The target was a DUF1573 domain-containing protein from Chitinophagaceae.

Target sequence: MKKLILSLSMLLGALLPAMAQTASSAQSSDPFAGKVKFNQETIDFGTTKLNHPVSVTFVFKNVGNTPLIIENVRPSCGCTTPSYTQEPVLPGKEGKIVATYNAAVLGEASKTVSVKFKGIDQELDLHFTGKVVQ

Starting minibinder sequence: PSLAERTLIYATYIIYIYIEMEELEELMRRNRHDGRRYRRYRRRMMELVELLAEAQRKFAALAAALAAAA

In silico complex, binder last:
């Protein structure tokens, strides 16, 4: 009984600080702080040839204690086709947002995809840049 | 049951929900090409998302009450 109680207390102790911390410290001005963390919010795809599509992948981690659900991903133009993780992203797990740029216009490209998470009113803007050459 | 016992019950329940969610995540991944099984597992997953939110709310309230009683 002693060993079982100590084992359960250690497990509960590890979970409890994370939950209590979230409940106490939720007054951040950043609505994404403590919930979602992206590896990069801006990605340079480099150079691609005209009409050679490029896929840019944004990876995020759920750093909160509730599942993350992407409701929508909105590109800044029709030149970009988004796809994203459809399943709820569980705490400690990663999700993806892929932006496929058609590269139909020569020159410098600077585009935005906006992510709407369930339960977070603000959208999160992701950016990709690069150059289209002949 | 005491305040501490109820808090522990909800903590245990939350852990059990996470375990089932992990199992469902794997089932959904393995069955992403079987539309009927995938949709069934996804429906259960979404149900667990709601149960987790409620359990976490109740756990937080009980934990706060327990801290105030100390």
């Amino acid at each position: 009984m002693k060993k079982l109680i100590l084992s359960l207390s250690m497990l509960l102790g590890a979970l409890l600080p994370a939950m209590a911390q979230t409940a106490s410290s939720a007054q951040s001005s950043d609505p994404f702080a403590g919930k979602v963390k992206f590896n990069q919010e801006t990605i340079d795809f480099g150079t691609t040839k005209l009409n050679h599509p490029v896929s840019v992948t944004f990876v995020f981690k759920n750093v909160g204690n509730t599942p993350l659900i992407i409701e929508n991903v909105r590109p800044s133009c029709g030149c970009t086709t988004p796809s994203y993780t459809q399943e709820p992203v569980l705490p400690g797990k990663e999700g993806k947002i892929v932006a496929t740029y058609n590269a139909a216009v020569l020159g410098e490209a600077s585009k935005t995809v906006s992510v709407k998470f369930k339960g977070i009113d603000q959208e999160l803007d992701l950016h990709f840049t690069g150059k289209v050459v002949q | 049951p005491s305040l501490a016992e109820r808090t522990l019950i909800y903590a245990t329940y939350i852990i059990y929900i996470y375990i089932e969610m992990e199992e469902l995540e794997e089932l959904m991944r393995r069955n992403r090409h079987d539309g009927r099984r995938y949709r069934r597992y996804r429906r259960r997953m979404m149900e667990l998302v709601e149960l987790l939110a409620e359990a976490q709310r109740k756990f937080a309230a009980l934990a706060a009450a327990l801290a105030a009683a100390a």

All structures and binding outcomes below were computed, and none was measured.

## Step 1

The starting design, which served as the first reference, received p.Leu8His and p.Glu25Gly. In binder helix 1, Leu8 had no stable contact, while Glu25 lay against target Leu90 and formed a salt bridge with Lys93. If tested, the variant was expected to come out behind the reference. It could not be placed reliably on the target. Glycine may have cost both contacts and helix stability, although its effect was not isolated.

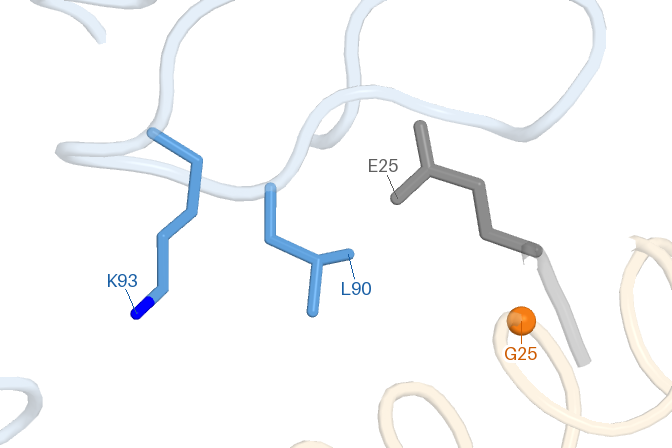
Binder p.Glu25Gly beside target Leu90 and Lys93, with the old side chain gray, the new residue orange and target residues blue. Throughout, dashed lines are the polar contacts of just the one model drawn; the text counts only contacts that most of the models share.

## Step 2

Binder helix 2 received p.Tyr38Arg and p.Phe59Met. Tyr38 had rested against target Glu87 and hydrogen-bonded to it, whereas Phe59 had no lasting partner. Against the target, the pair made for a worse predicted binder. No dependable pose emerged, so there was no evidence that arginine could replace the ring's contacts with a salt bridge.

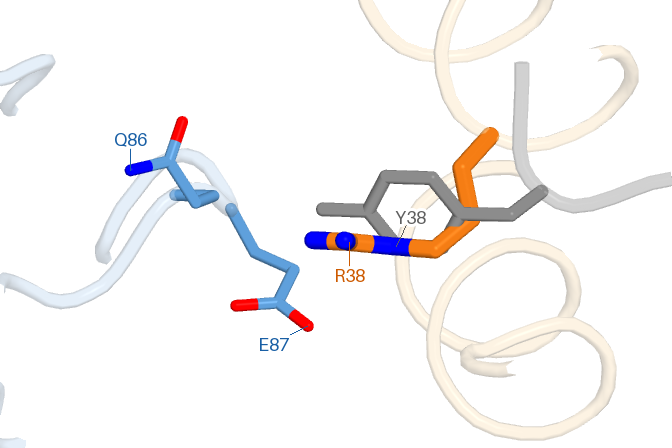
Binder p.Tyr38Arg with target Gln86 and Glu87.

## Step 3

This step combined p.Ala11Phe and p.Arg42Ala. Binder Ala11 had no consistent contact, and Arg42 hydrogen-bonded to the backbone of target Gln86. In this variant, modelled recognition of the target was poorer. Its placement was uncertain. An alanine side chain could not supply the hydrogen bond, but the added bulk at position 11 may also have mattered.

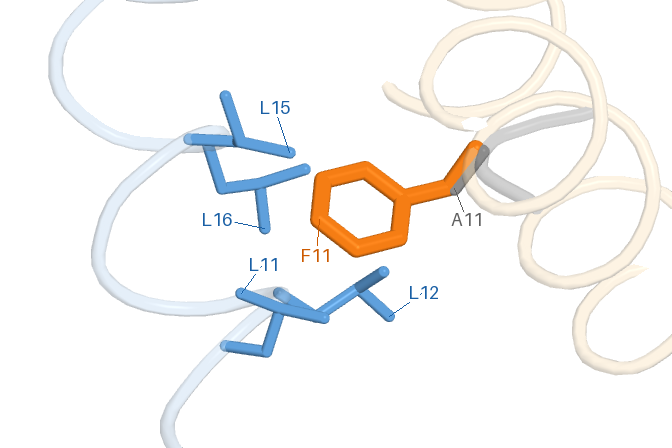
Binder p.Ala11Phe, overlaid on the reference pose, with target Leu11, Leu12, Leu15 and Leu16.

## Step 4

The mutations p.Ala11Trp and p.Met45Asn replaced the binder's unengaged Ala11 and a methionine that lay against target Pro88 and Leu90. Under these mutations, predicted affinity went down. No binding geometry could be trusted. Short, polar asparagine plausibly suited this nonpolar patch less well, though the tryptophan could have shared the blame.

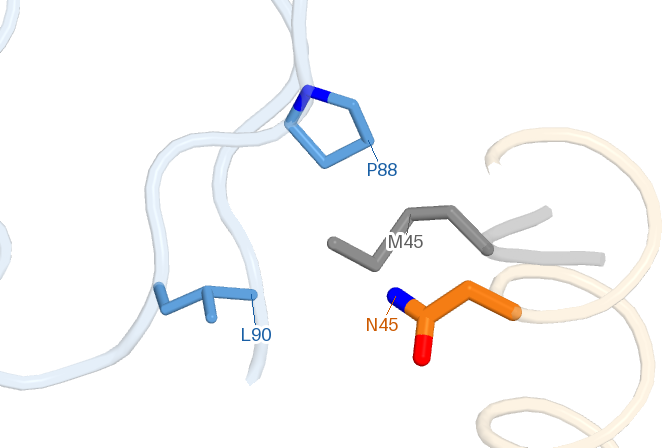
Binder p.Met45Asn, overlaid on the reference pose, with target Pro88 and Leu90.

## Step 5

Next came p.Glu22Asp and p.Glu50Ile. Binder Glu22 had formed a salt bridge with target Lys93, and binder Glu50 with target Lys118. If tested, this pair was expected to trail the reference. The new contacts were unresolved. Shortening one acidic side chain and removing the other may have weakened pairing with the lysines.

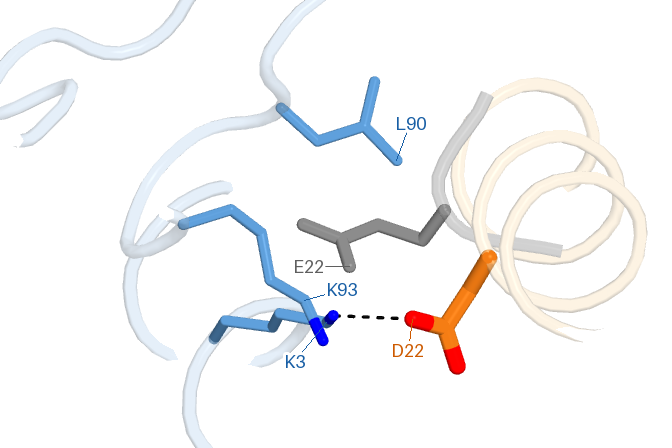
Binder p.Glu22Asp with target Lys3, Leu90 and Lys93.

## Step 6

In binder helix 2, p.Gln56Ser accompanied p.Phe59Met. Gln56 had hydrogen-bonded to the backbone of target Asn65, while Phe59 lacked a regular contact. Together they made for a worse binder in the prediction. No reliable pose was found. Serine may have been too short to reach that backbone, but p.Phe59Met, shared with step 2, could not be excluded as the cause.

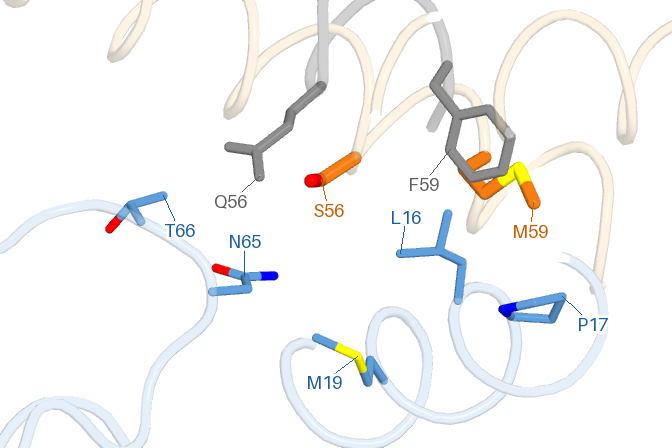
Binder p.Gln56Ser and p.Phe59Met with target Leu16, Pro17, Met19, Asn65 and Thr66.

## Step 7

The mutations p.Met46Val and p.Leu52Trp altered the nonpolar face of binder helix 2. Met46 had touched target Ile69 and Pro88, and Leu52 had touched target Pro67. Computed recognition of the target was poorer in this variant, and its pose was doubtful. Valine may have lacked reach, or tryptophan may have been too large beside the proline.

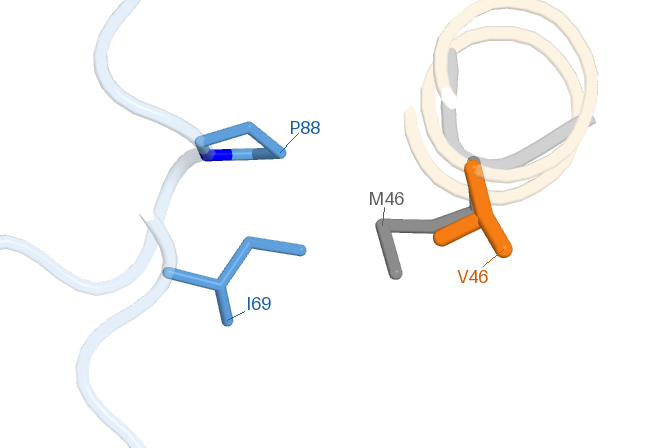
Binder p.Met46Val, overlaid on the reference pose, with target Ile69 and Pro88.

## Step 8

This step paired p.Tyr18Val with p.Phe59Arg. Binder Tyr18 had leaned on target Pro91 and hydrogen-bonded to the Asn65 backbone; binder Phe59 had no persistent contact. With both mutations, modelled affinity fell. The complex was too uncertain to assign contacts. Valine's low helix propensity and the new charge at position 59 were both possible causes.

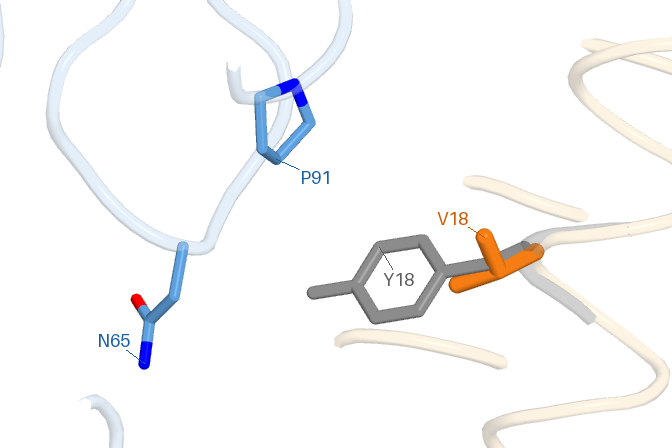
Binder p.Tyr18Val, overlaid on the reference pose, with target Asn65 and Pro91.

## Step 9

The mutations p.Leu8Ile and p.Tyr18Gln replaced the binder's unengaged Leu8 and the tyrosine that met target Asn65 and Pro91. If tested, the variant was expected to come out about level with the reference, which remained the starting design. The pose shifted, neither new residue held a contact, and binder Ile15 left target Leu11. The tyrosine thus appeared replaceable here, although the contacts did not explain why these losses were tolerated.

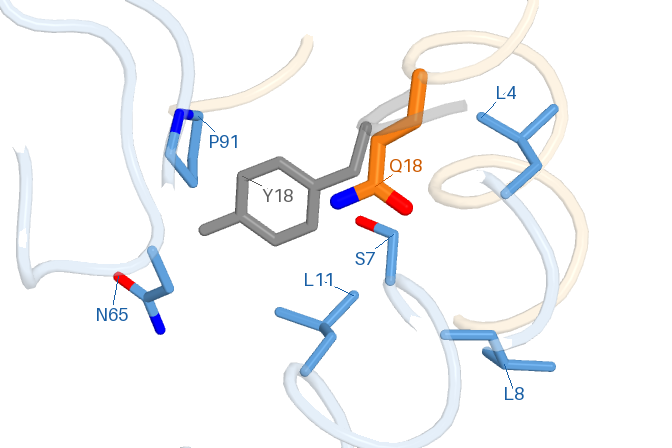
Binder p.Tyr18Gln with target residues including Leu11, Asn65 and Pro91.

## Step 10

The binder received p.Ile19Glu in helix 1 and p.Leu52Phe in helix 2. Ile19 had no stable partner, and Leu52 lay against target Pro67. Against the target, the pair made for a better predicted binder, which became the reference.

Phe52 kept the Pro67 contact in a shifted pose. Binder Tyr18 gained packing against target Leu90 and moved its hydrogen bond from the Asn65 backbone to that of Pro91. Binder Arg32 formed a salt bridge with target Glu87, which lost its hydrogen bond from binder Tyr38, and binder Glu25 lost its bridge to target Lys93. An aromatic ring against proline may have favored the new seating, but neither mutation was tried alone.

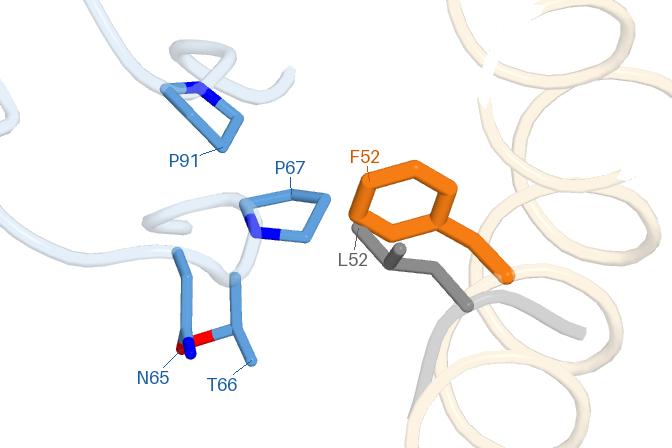
Binder p.Leu52Phe with target Asn65, Thr66, Pro67 and Pro91.

## Step 11

Binder helix 1 received p.Tyr18Leu and p.Met21Leu. Tyr18 had covered target Leu90 and Pro91 and bonded to the latter's backbone, while Met21 touched target Pro67 and Leu90. In this variant, predicted recognition was poorer. No convincing pose emerged. Leucine offered neither tyrosine's hydroxyl nor methionine's flexible reach, suggesting that hydrophobicity alone was insufficient.

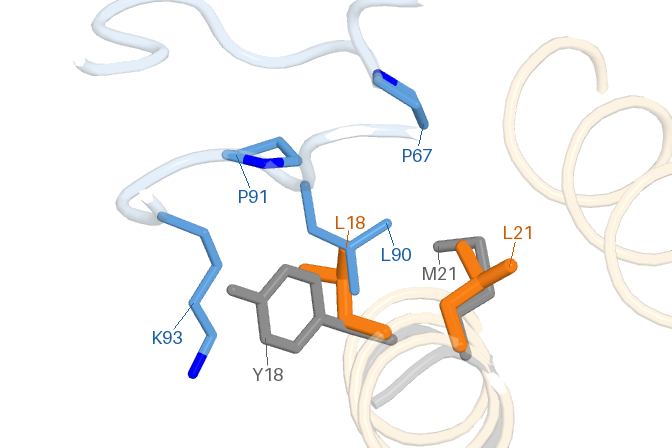
Binder p.Tyr18Leu and p.Met21Leu, overlaid on the reference pose, with target Pro67, Leu90, Pro91 and Lys93.

## Step 12

This step combined p.Glu22Arg and p.Arg32Gln. Binder Glu22 had packed and formed a salt bridge with target Lys93, and Arg32, in the binder's loop, had paired with target Glu87. Under these mutations, computed affinity dropped sharply. The binder could not be positioned with confidence. Placing a positive charge near the lysine while neutralizing the glutamate's partner probably disrupted charge matching at both sites.

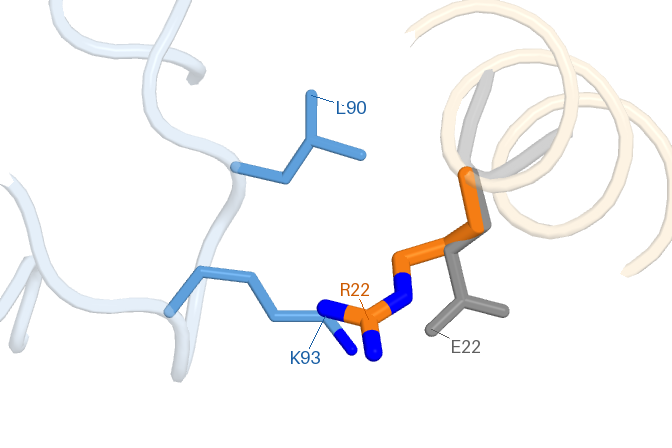
Binder p.Glu22Arg, overlaid on the reference pose, with target Leu90 and Lys93.

## Step 13

The next mutations were p.Glu25Arg and p.Phe52Val. Binder Glu25 had only grazed target Glu87, Pro88, Leu90 and Lys93, whereas binder Phe52 rested on target Pro67. If tested, the variant was expected to fall behind the reference. Its contacts remained undetermined. Valine may have covered the proline poorly, or arginine may have been repelled by Lys93.

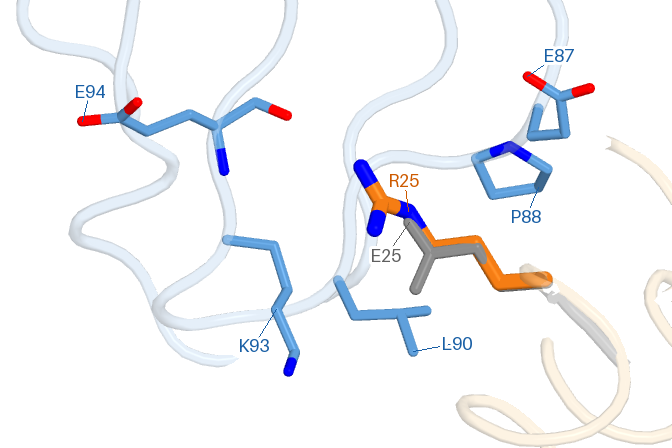
Binder p.Glu25Arg, overlaid on the reference pose, with target Glu87, Pro88, Leu90, Lys93 and Glu94.

## Step 14

In binder helix 2, p.Met46Tyr accompanied the reversion p.Phe52Leu. Met46 had touched target Ile69, and Phe52 target Pro67. The pair made for an essentially unchanged binder in the prediction and was not retained.

Tyr46 met target Ile69 and Pro88 and hydrogen-bonded to the Gln86 backbone, while Leu52 stayed on Pro67. Binder Tyr18 left target Leu90 and switched its backbone bond from Pro91 to Asn65, which binder Gln56 released. Binder Glu25 regained its bridge to target Lys93. These gains and losses may have cancelled.

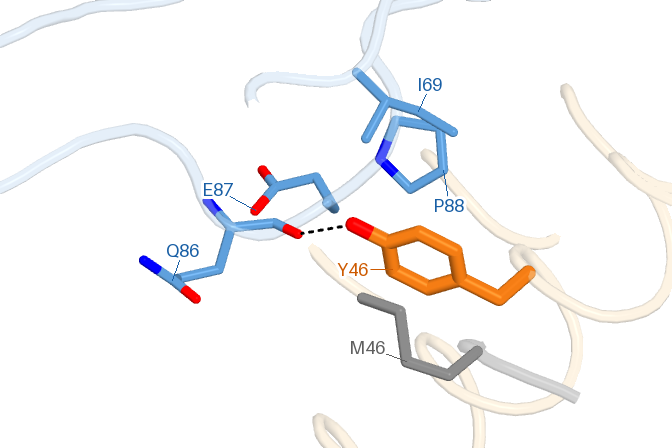
Binder p.Met46Tyr with target Ile69, Gln86, Glu87 and Pro88.

## Step 15

The same reversion, p.Phe52Leu, was paired with p.Glu50Asp. Binder Phe52 lay on target Pro67, and binder Glu50 no longer had a stable contact. Modelled recognition of the target was poorer in this variant, and no trustworthy pose resulted. Losing the ring without a compensating change may have mattered, as may aspartate's weaker preference for helices.

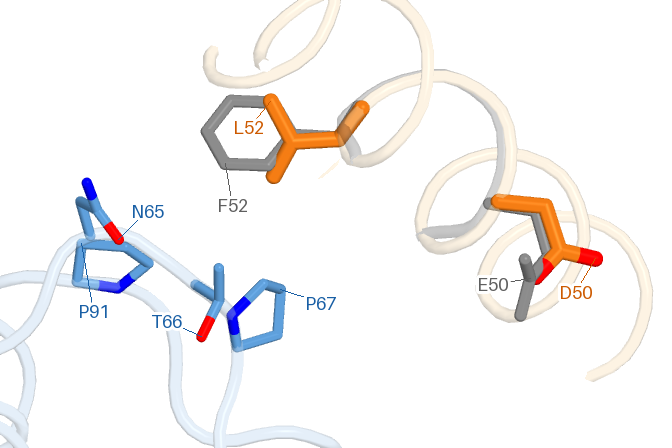
Binder p.Phe52Leu and p.Glu50Asp, overlaid on the reference pose, with target Asn65, Thr66, Pro67 and Pro91.

## Step 16

The reversion p.Glu19Ile was combined with p.Met46Phe. Binder Glu19 had no regular partner, and Met46 touched target Ile69. Under these mutations, predicted affinity held about steady, and the reference was kept.

Phe46 reached target Ile69 and Pro88. Binder Glu25 bridged to target Lys93 and binder Tyr38 packed and hydrogen-bonded with target Glu87, but binder Tyr18 left target Leu90. Together with step 14, this suggested that position 46 had room for an aromatic ring, without evident net benefit.

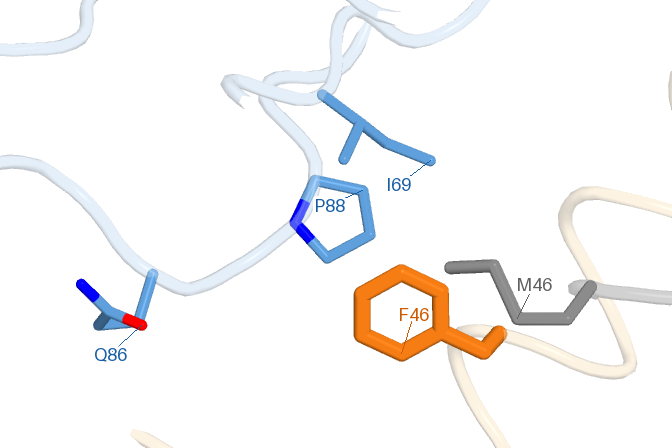
Binder p.Met46Phe with target Ile69, Gln86 and Pro88.

## Step 17

The binder received p.Ile15Ser in helix 1 and p.Ala53Glu in helix 2. Neither old residue held a lasting contact in the reference. If tested, the variant was expected to come out ahead, and it became the reference. Glu53 lay against target Thr66, while Ser15 remained unengaged. The longer side chain may have extended the interface, and serine may have helped by removing unused hydrophobic surface; their effects were not separated.

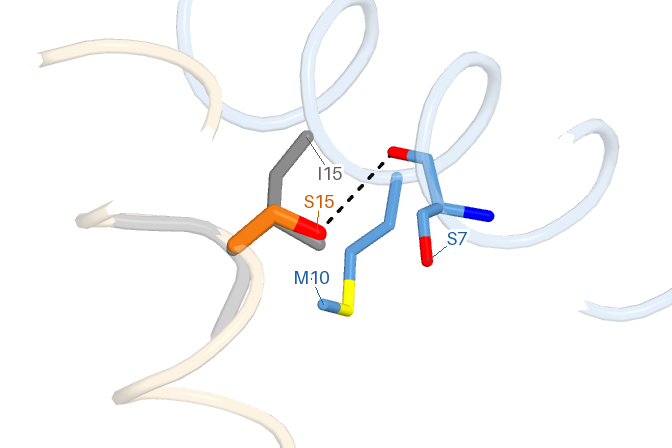
Binder p.Ile15Ser, with the old binder overlaid on the new pose, near target Ser7 and Met10.

## Step 18

Binder helix 2 received p.Val49Ile and p.Phe59His. Val49 had sat against target Pro67 and Pro88, while Phe59 only brushed target Leu15. Against the target, these mutations made for a better modelled binder and were carried into the reference.

Ile49 retained both prolines, and His59 had no stable contact. The pose shifted, bringing binder Arg29 and Tyr38 against target Glu87, although the like charge of binder Glu25 also came close to it. Isoleucine's extra carbon may have filled the space by the prolines more fully, but a contribution from histidine remained possible.

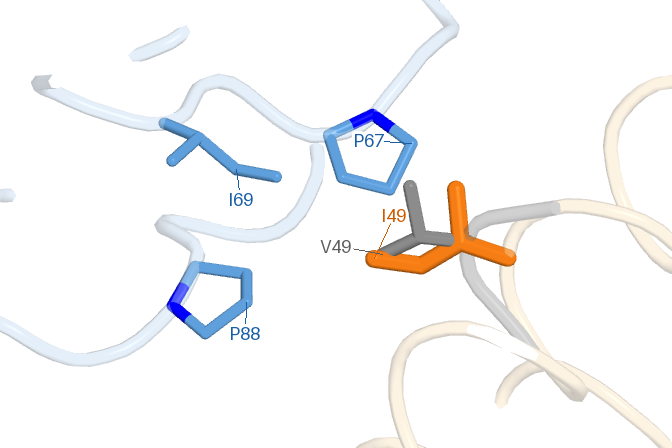
Binder p.Val49Ile with target Pro67, Ile69 and Pro88.

## Step 19

Binder helix 1 received p.Ala11Asp and p.Met28Lys. Ala11 had no consistent partner, whereas Met28 rested on target Glu87 and Pro88. In this variant, predicted recognition was far poorer. The binder adopted a different pose in which neither new residue held a contact. Lysine may have been ill suited to a packing role despite the nearby glutamate, or aspartate may have disturbed the helix.

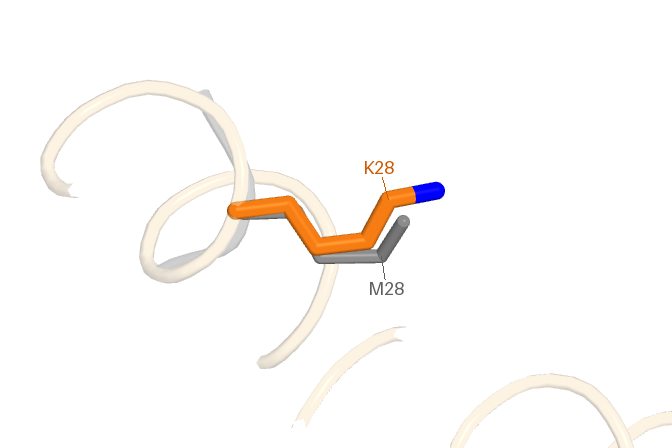
Binder p.Met28Lys, with the old binder overlaid on the new pose and no target residue near enough to draw.

## Final design and target preferences

The best design arose in step 18 and was predicted to bind far better than the start. It carried p.Ile15Ser, p.Ile19Glu, p.Val49Ile, p.Leu52Phe, p.Ala53Glu and p.Phe59His.

Final sequence: PSLAERTLIYATYISYIYEEMEELEELMRRNRHDGRRYRRYRRRMMELIELFEEAQRKHAALAAALAAAA

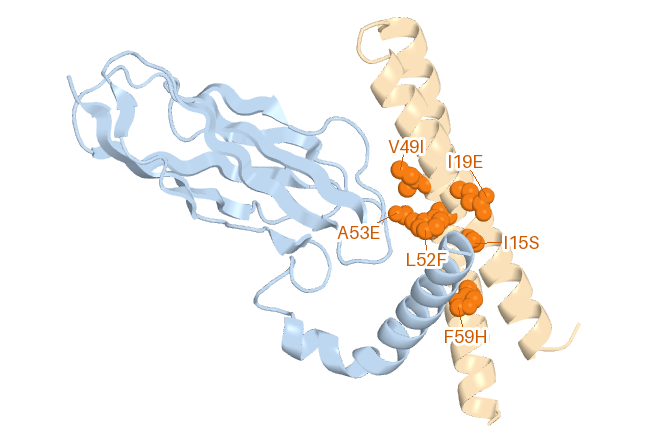
The final complex, with the target pale blue, the binder pale orange and side chains differing from the start as orange spheres.

The confidently modelled interface lay mainly on target loops, where the predictions favored nonpolar side chains covering Pro67, Ile69, Pro88, Leu90 and Pro91. Binder Tyr18, Met21, Met28, Met45, Met46, Ile49 and Phe52 supplied that cover. Modest enlargement at positions 49 and 52 accompanied gains, and position 46 also accepted aromatic rings.

Around this patch, the predictions favored matched charges: an acid at binder position 22 for target Lys93, and arginine at 32 for target Glu87, which binder Arg29 and Tyr38 also contacted. Binder Tyr18, Arg42 and Gln56 had the reach to hydrogen-bond to the target backbone at Pro91, Gln86 and Asn65, respectively, and binder Glu53 extended the interface to target Thr66. Polar residues were accommodated at the unengaged binder positions 15, 19 and 59.

Because mutations came in pairs, single-position preferences remained inferences. The predictions disfavored variants with shorter side chains at binder positions 42, 45, 46 or 56, valine or leucine at 18, glycine or arginine at 25, and valine or tryptophan at 52. They weighed most heavily against reversing the charge at 22 while neutralizing 32, and against introducing charges at 11 and 28 together.